# Interface mutations in a minibinder against a Streptosporangiaceae phosphodiesterase

Target phosphodiesterase, possibly a single domain: MGEGQVISAVGGGLAAVGKAAARLRRGRPLHPNGLVLRATLRLQGCSRPLGAAFLDEPATLTGLARLSRAAGFPSPLPDILGLAVRWPVDASQTAGRADGDVCDLLLATTGHTVLGRRLLRPARRWAPGLYGSVLPYAAGPRRVLLGAIARSSWSAPANLDALARRVEEGPLPFDLIVAPLLGPWQRFGLLDLTGPALPDSAEPIRFDPVRHPIPGLEPAGVFQRLREPVYEAAQQVPDRGEAPSSHTTARGRR

Starting 64-residue minibinder: MSPIQKLFNALAEYMGGNEELYRKYGEIKEKVFKKYPDKSEEARTFLTIQLFIAYLDLKEEAER

Backbone model:
């Protein structure tokens, strides 16, 4: 993709960011902007090992996920969509959830190319679509991006009511994908989200991929040194007016 | 301080006076600001920083 095409693809994200910032300056959001669902991760492993058990070894993990509208604009306006997933650390996945550490994976709608997948992009539908980490991870000696593809076997307009109705019809299937920083995506597993759907509350679950890392996958690169401000800017662009920012600022920046 | 300003301050700290990094940041900024004159300065700055961070990660990976 040429430089002009990359800048043009991100232009849609700029519009969503600007609208979210305007809503933030006016105060609190009027409605919840996400739904919480049950998540089942069926890891299959990459065809060639990458150096992390999450990517390389089969497993079934269960937990929670949240699908969200990042900026909170009304449908049918496009929005940056979020997919966050939390599950217990693998050693405790068959034990009680309240007693174990958790892993968090935070994804949002991005472009598709090598550069574009590092940039947020608005979407009009929950599926089909590409949700990417933007944040690179170290998997052994390799740098990778994580992602999920909402499969084309289902679709719903990017509003929470349509999502909730779709959840009643059955699971929301995704492919779990990984790419070397300069290479193509490959699938390493499946993710199914199932009901019952719960609306996001005034105190939504805080997903933190840095404080709740996936074993063997460390946040990496320049993004690591800037992670607090970048996460704050990207996430708060969609949700800054929703609640006091005390739970986001508790991430220890200063 | 706004989240965008916090982000820029963190990036400036990372660049640490490195003239080549500031020059590259300026090149990206100039192209973004010229391409999107109707967008807010905040939005254009955020895009510039995102593109620069992506550039740095790709450059580092290519040099590995």
């Amino acid at each position: 993709m040429g430089e002009g095409q990359v800048i043009s693809a991100v232009g849609g994200g700029l519009a969503a960011v600007g609208k979210a910032a305007a809503r933030l300056r006016r105060g609190r959001p009027l409605h919840p902007n996400g739904l919480v669902l049950r998540a089942t991760l069926r890891l299959q492993g990459c065809s060639r090992p990458l150096g992390a058990a999450f990517l390389d070894e089969p497993a079934t993990l269960t937990g929670l996920a949240r699908l969200s509208r990042a900026a909170g604009f009304p449908s049918p306006l496009p929005d940056i969509l979020g997919l966050a997933v939390r599950w217990p650390v693998d050693a405790s996945q068959t034990a009680g959830r309240a007693d174990g550490d958790v892993c968090d994976l935070l994804l949002a709608t991005t472009g598709h190319t090598v550069l574009g997948r590092r940039l947020l992009r608005p979407a009009r539908r929950w599926a089909p679509g590409l949700y990417g980490s933007v944040l690179p991870y170290a998997a052994g000696p390799r740098r990778v991006l994580l992602g999920a593809i909402a499969r084309s076997s289902w679709s719903a307009p990017a509003n929470l009511d349509a999502l909730a109705r779709r959840v009643e019809e059955g699971p929301l299937p995704f492919d779990l994908i990984v790419a070397p920083l300069l290479g193509p995506w490959q699938r390493f597993g499946l993710l199914d989200l199932t009901g019952p759907a719960l609306p996001d509350s005034a105190e939504p679950i805080r997903f933190d991929p840095v404080r709740h890392p996936i074993p063997g996958l460390e946040p990496a690169g320049v993004f690591q040194r800037l992670r607090e401000p970048v996460y704050e800017a990207a996430q708060q662009v969609p949700d800054r007016g929703e609640a006091p920012s005390s739970h986001t600022t508790a991430r220890g920046r200063r | 301080m706004s989240p965008i300003q916090k982000l820029f301050n963190a990036l400036a700290e990372y660049m640490g006076g490195n003239e080549e990094l500031y020059r590259k940041y300026g090149e990206i900024k100039e192209k973004v600001f010229k391409k999107y004159p109707d967008k807010s300065e905040e939005a254009r700055t955020f895009l510039t920083i995102q593109l620069f961070i992506a550039y740095l990660d790709l450059k580092e990976e290519a040099e590995r």

The site combines hydrophobic target residues, including L115, L119, V222, F223, L226 and V230, with the arginines R118, R143 and R225. The binder meets it mainly through helices 1 and 3. All structures and outcomes here are computed, and none has been tested by experiment.

Each step mutates the current lead, the best binder so far, and only improvements are carried forward. Residues numbered above 64 belong to the target, and the rest to the binder unless marked otherwise.

## Along helix 3

Step 1 introduces L58K and E61R, and the variant is level with the starting design by the score. Position 58 trades packing on target L182 for glancing contact with P141 and R143. Position 61 leaves L181 and forms a salt bridge with E218, but lies near the like-charged R143. Gains and losses may cancel in this different pose.

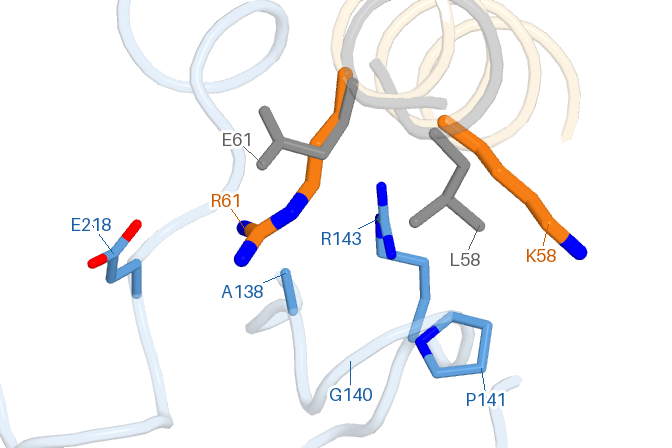
L58K and E61R near target P141, R143 and E218, with old side chains overlaid in gray, new ones in orange and target residues in blue. Dashes in these pictures mark polar contacts in a single prediction; the text counts only contacts that most of the models share.

Step 2, R44N, is predicted to bind more tightly and becomes the current lead. The arginine only grazes target L14, and the asparagine has no stable partner. The pose shifts, but the contacts do not explain the gain.

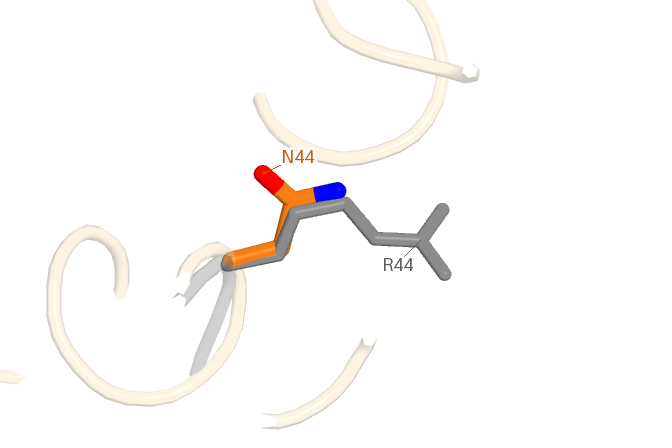
R44N, with the old binder overlaid on the new pose and no target residue close enough to draw.

Step 3 pairs F46Q with A54D and is far inferior by the score. In the current lead, F46 brushes target L14 and A54 rests against R118; the variant cannot be placed reliably. Aspartate might seem a natural partner for arginine, but it may not fit where alanine does. Losing the aromatic ring could also contribute.

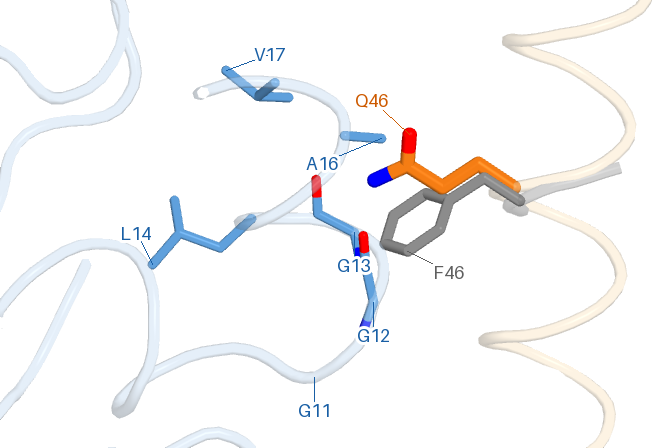
F46Q, laid onto the earlier pose near target L14, A16 and V17.

With E42D and L58I, step 4 is predicted to bind more weakly. Neither acid at position 42 holds a target contact. L58 touches both target L181 and L182, whereas isoleucine keeps only L182, so its earlier branching may suit this loop less well, although the two mutations are not separated.

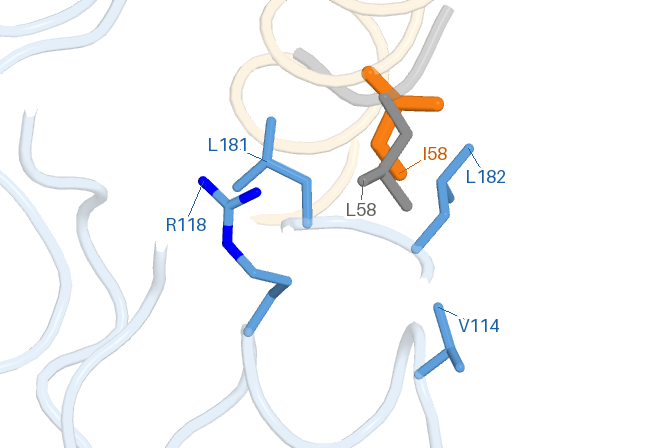
L58I among target V114, R118, L181 and L182.

Step 5 combines S2T with E42D; it is superior by the score, and both mutations are retained. Position 2 stays clear of the target, while D42 now lies against target P238. As the pose shifts, P3 gains Q236 and L7 gains P229 and A233, but A10 and L11 lose their packing on L226, and E60 its salt bridge with R225. The benefit may come from this reseating and cannot be assigned to either mutation.

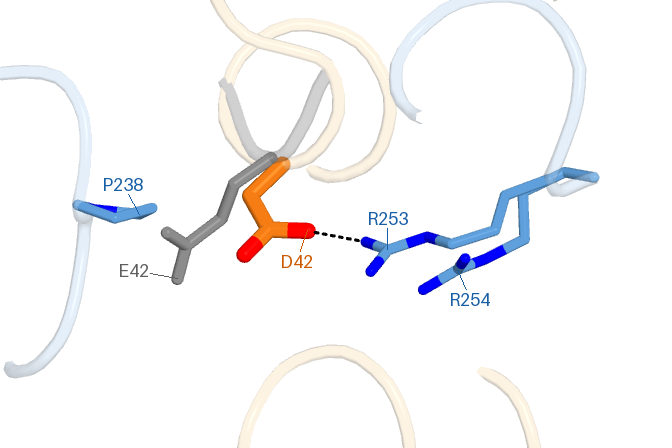
E42D near target P238, R253 and R254, with the old binder overlaid.

## Helix 1 and the facing target helix

Step 6 makes L11I, Y14R and F33N, and predicted binding is much weaker. I11 packs against target F223, where leucine only skims L226, and position 33 remains off the interface. R14 keeps tyrosine's contact with V222 but exchanges R225 for F223, while I53 loses L226. A positive charge near R225 may be unfavorable, and removing F33 could disturb the binder's own fold.

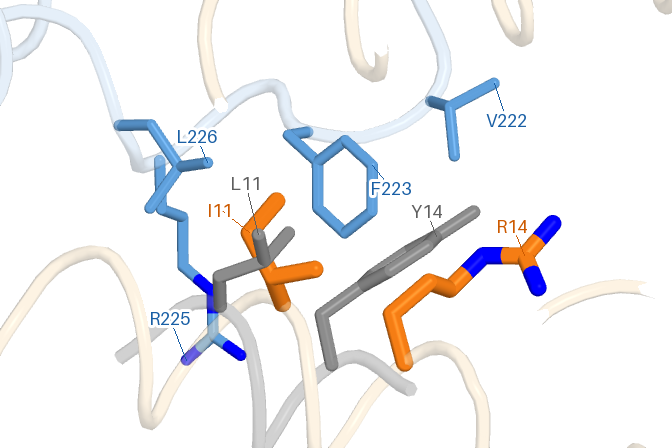
L11I and Y14R beside target V222, F223, R225 and L226.

K6E, L7W and E41M leave step 7 far inferior by the score. Beforehand, K6 has no lasting contact, E41 touches target R253, and L7 nestles against P229, V230 and A233. No dependable pose emerges afterwards. Tryptophan may be too bulky for that space, though either charge change could also matter.

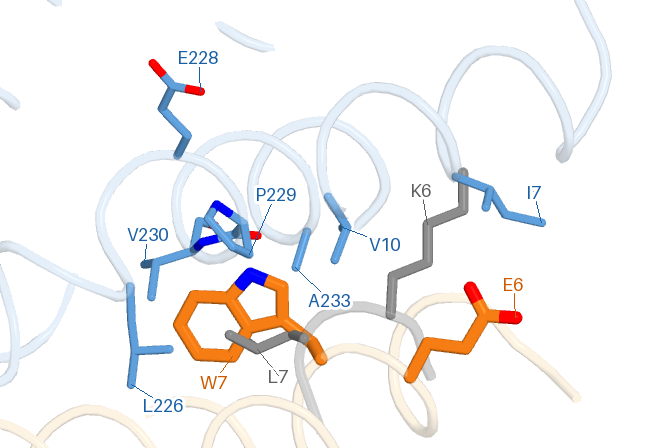
K6E and L7W, laid onto the earlier pose near target E228, P229, V230 and A233.

## The ends of the helices

In step 8, K6A and E61Y give a design expected to bind far more weakly. K6 has no steady partner to lose, but E61 packs against target L181 and R143 and forms a salt bridge with the latter, which tyrosine cannot do. The variant's placement is uncertain, leaving the cause unresolved.

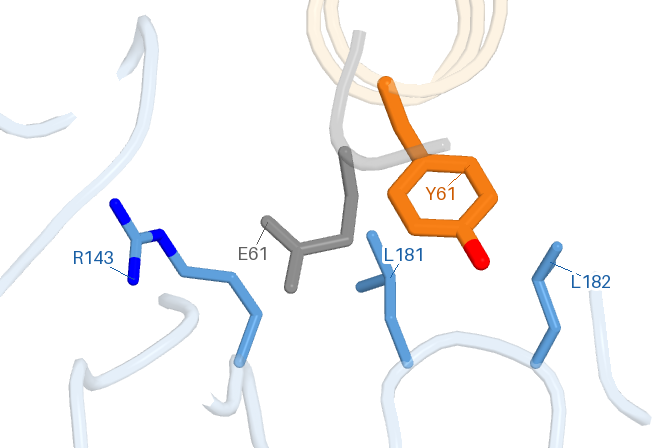
E61Y beside target R143, L181 and L182.

Step 9, A43D with E60K, is greatly inferior by the score. In the current lead, A43 touches target D239 and E60 pairs with R143. Each mutation would put like charges together, which plausibly explains why the variant finds no convincing pose.

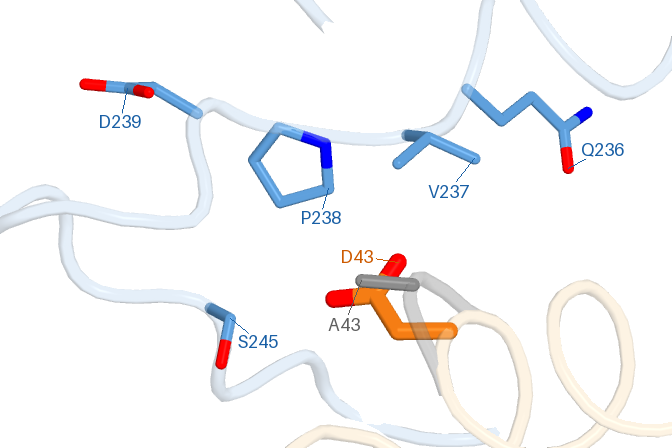
A43D near target Q236, V237, P238 and D239.

Step 10 joins D42W to E61Y and leaves predicted binding about the same. Position 42 trades target P238 for packing and a hydrogen bond with Q236. Y61 loses the salt bridge but still lies against R143 and L181; elsewhere, L7 loses A233 and F46 loses V237. The salt bridge thus appears dispensable, at least alongside W42.

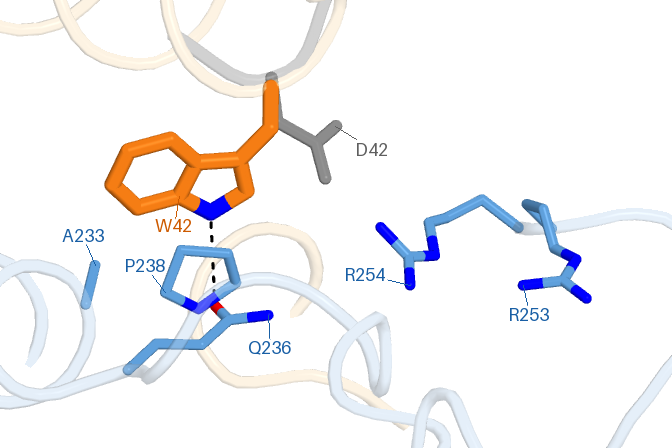
D42W near target A233, Q236 and P238.

D42L alone, in step 11, is inferior by the score. Leucine contacts target V17 instead of P238, and the binder adopts a different pose. The new hydrophobic contact apparently fails to compensate for the rearrangement.

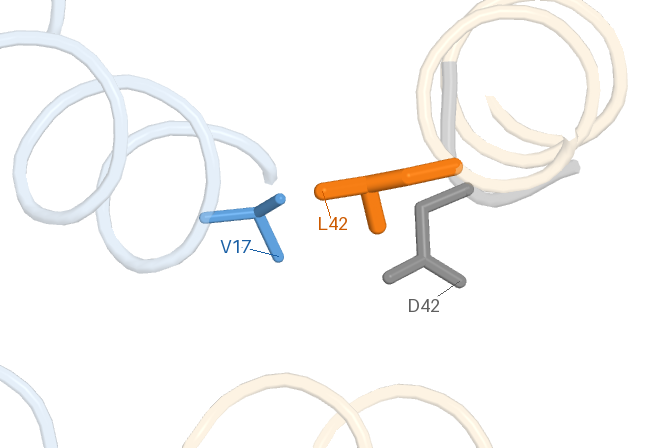
D42L beside target V17, with the old binder overlaid.

Step 12 isolates K6A, which is predicted to bind much more weakly. Lysine holds no steady contact, and alanine merely grazes target A233 in a changed pose. These contacts do not explain the loss, but K6A could by itself account for the result of step 8.

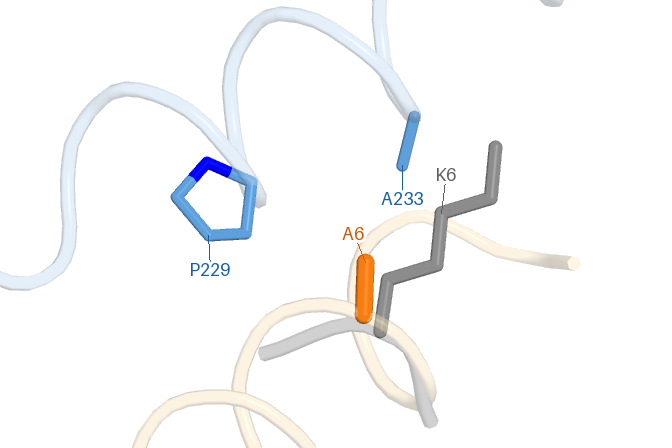
K6A near target P229 and A233, with the old binder overlaid.

## The middle of the interface and its flank

Step 13 introduces I53K and is far inferior by the score. I53 sits against target F223 and L226, and the lysine variant has no reliable placement. Burying a charge against these nonpolar side chains is probably costly.

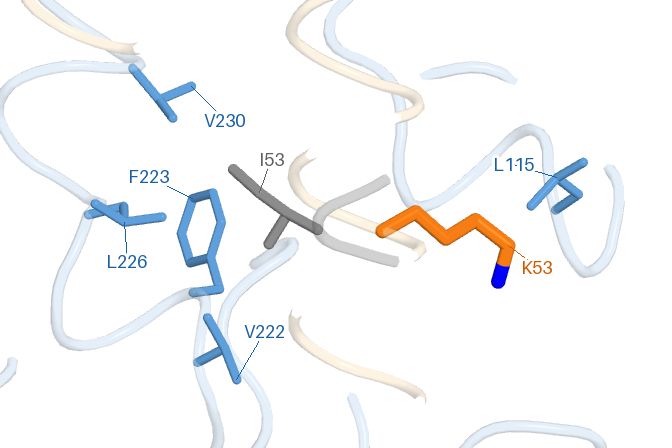
I53K, laid onto the earlier pose near target V222, F223 and L226.

Step 14, D57N, is modelled as binding far more weakly. D57 forms a salt bridge with target R118, accepts backbone hydrogen bonds from V222 and F223, and touches G221. Asparagine is similar in size, yet yields no trustworthy pose, suggesting that this network needs the charge and both acceptor oxygens of a carboxylate.

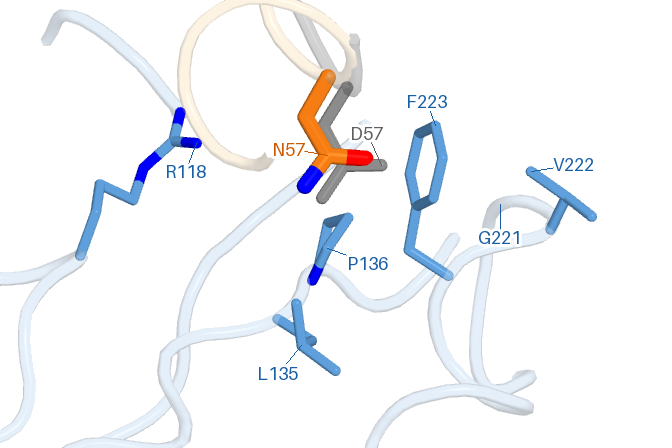
D57N among target R118, G221, V222 and F223.

Step 15 combines I4L, K6A and L51K; it is predicted to bind more tightly and becomes the current lead. Position 4 loses its faint contact with target A233, A6 now packs against P229, and K51 keeps L119 while giving up L115. In the shifted pose, P3 moves from Q236 to A234 and V237, and L7 from P229 and A233 to F223. Since K6A alone is harmful in the predictions, its effect appears to depend on the accompanying mutations.

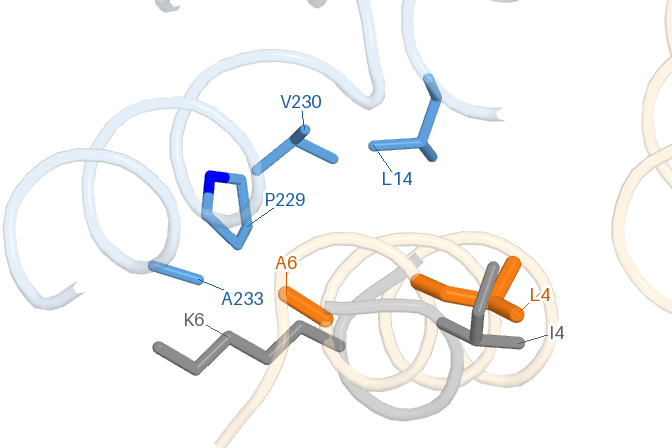
I4L and K6A near target P229, V230 and A233, with the old binder overlaid.

## What the target wants from a binder

The best design carries S2T, I4L, K6A, E42D, R44N and L51K. It is far superior to the start by the score, with a confidently predicted interface.

Its sequence: MTPLQALFNALAEYMGGNEELYRKYGEIKEKVFKKYPDKSEDANTFLTIQKFIAYLDLKEEAER

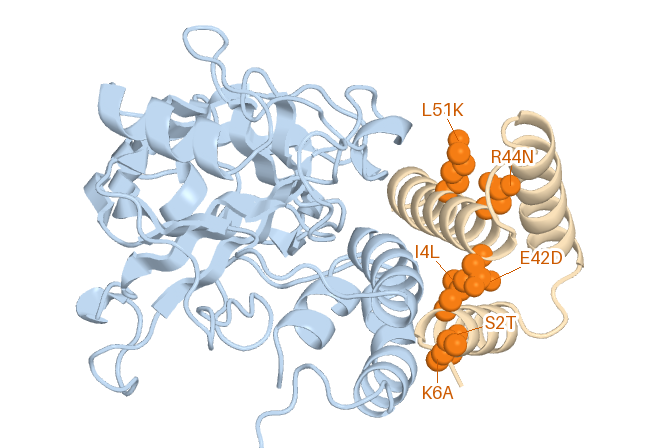
The final complex, with the target in pale blue, the binder in pale orange and the mutated side chains as orange spheres.

The predictions most clearly favor aspartate at binder position 57, linking target R118 to the V222 backbone, and a hydrophobic residue at 53 against F223 and L226. Less directly, combined mutations support a small residue at 54, leucine at 58 against L181 and L182, and an acid at 60 near R143 or R225. On helix 1, they support keeping L7, L11 and Y14 over the target's hydrophobic stretch from V222 to V230.

The predictions disfavor neutralizing D57, placing lysine at 53 or leucine at 42, and making K6A in isolation. More tentatively, they argue against great bulk at 7, an acid at 43, and positive charge at 14 or 60, facing the target's arginines.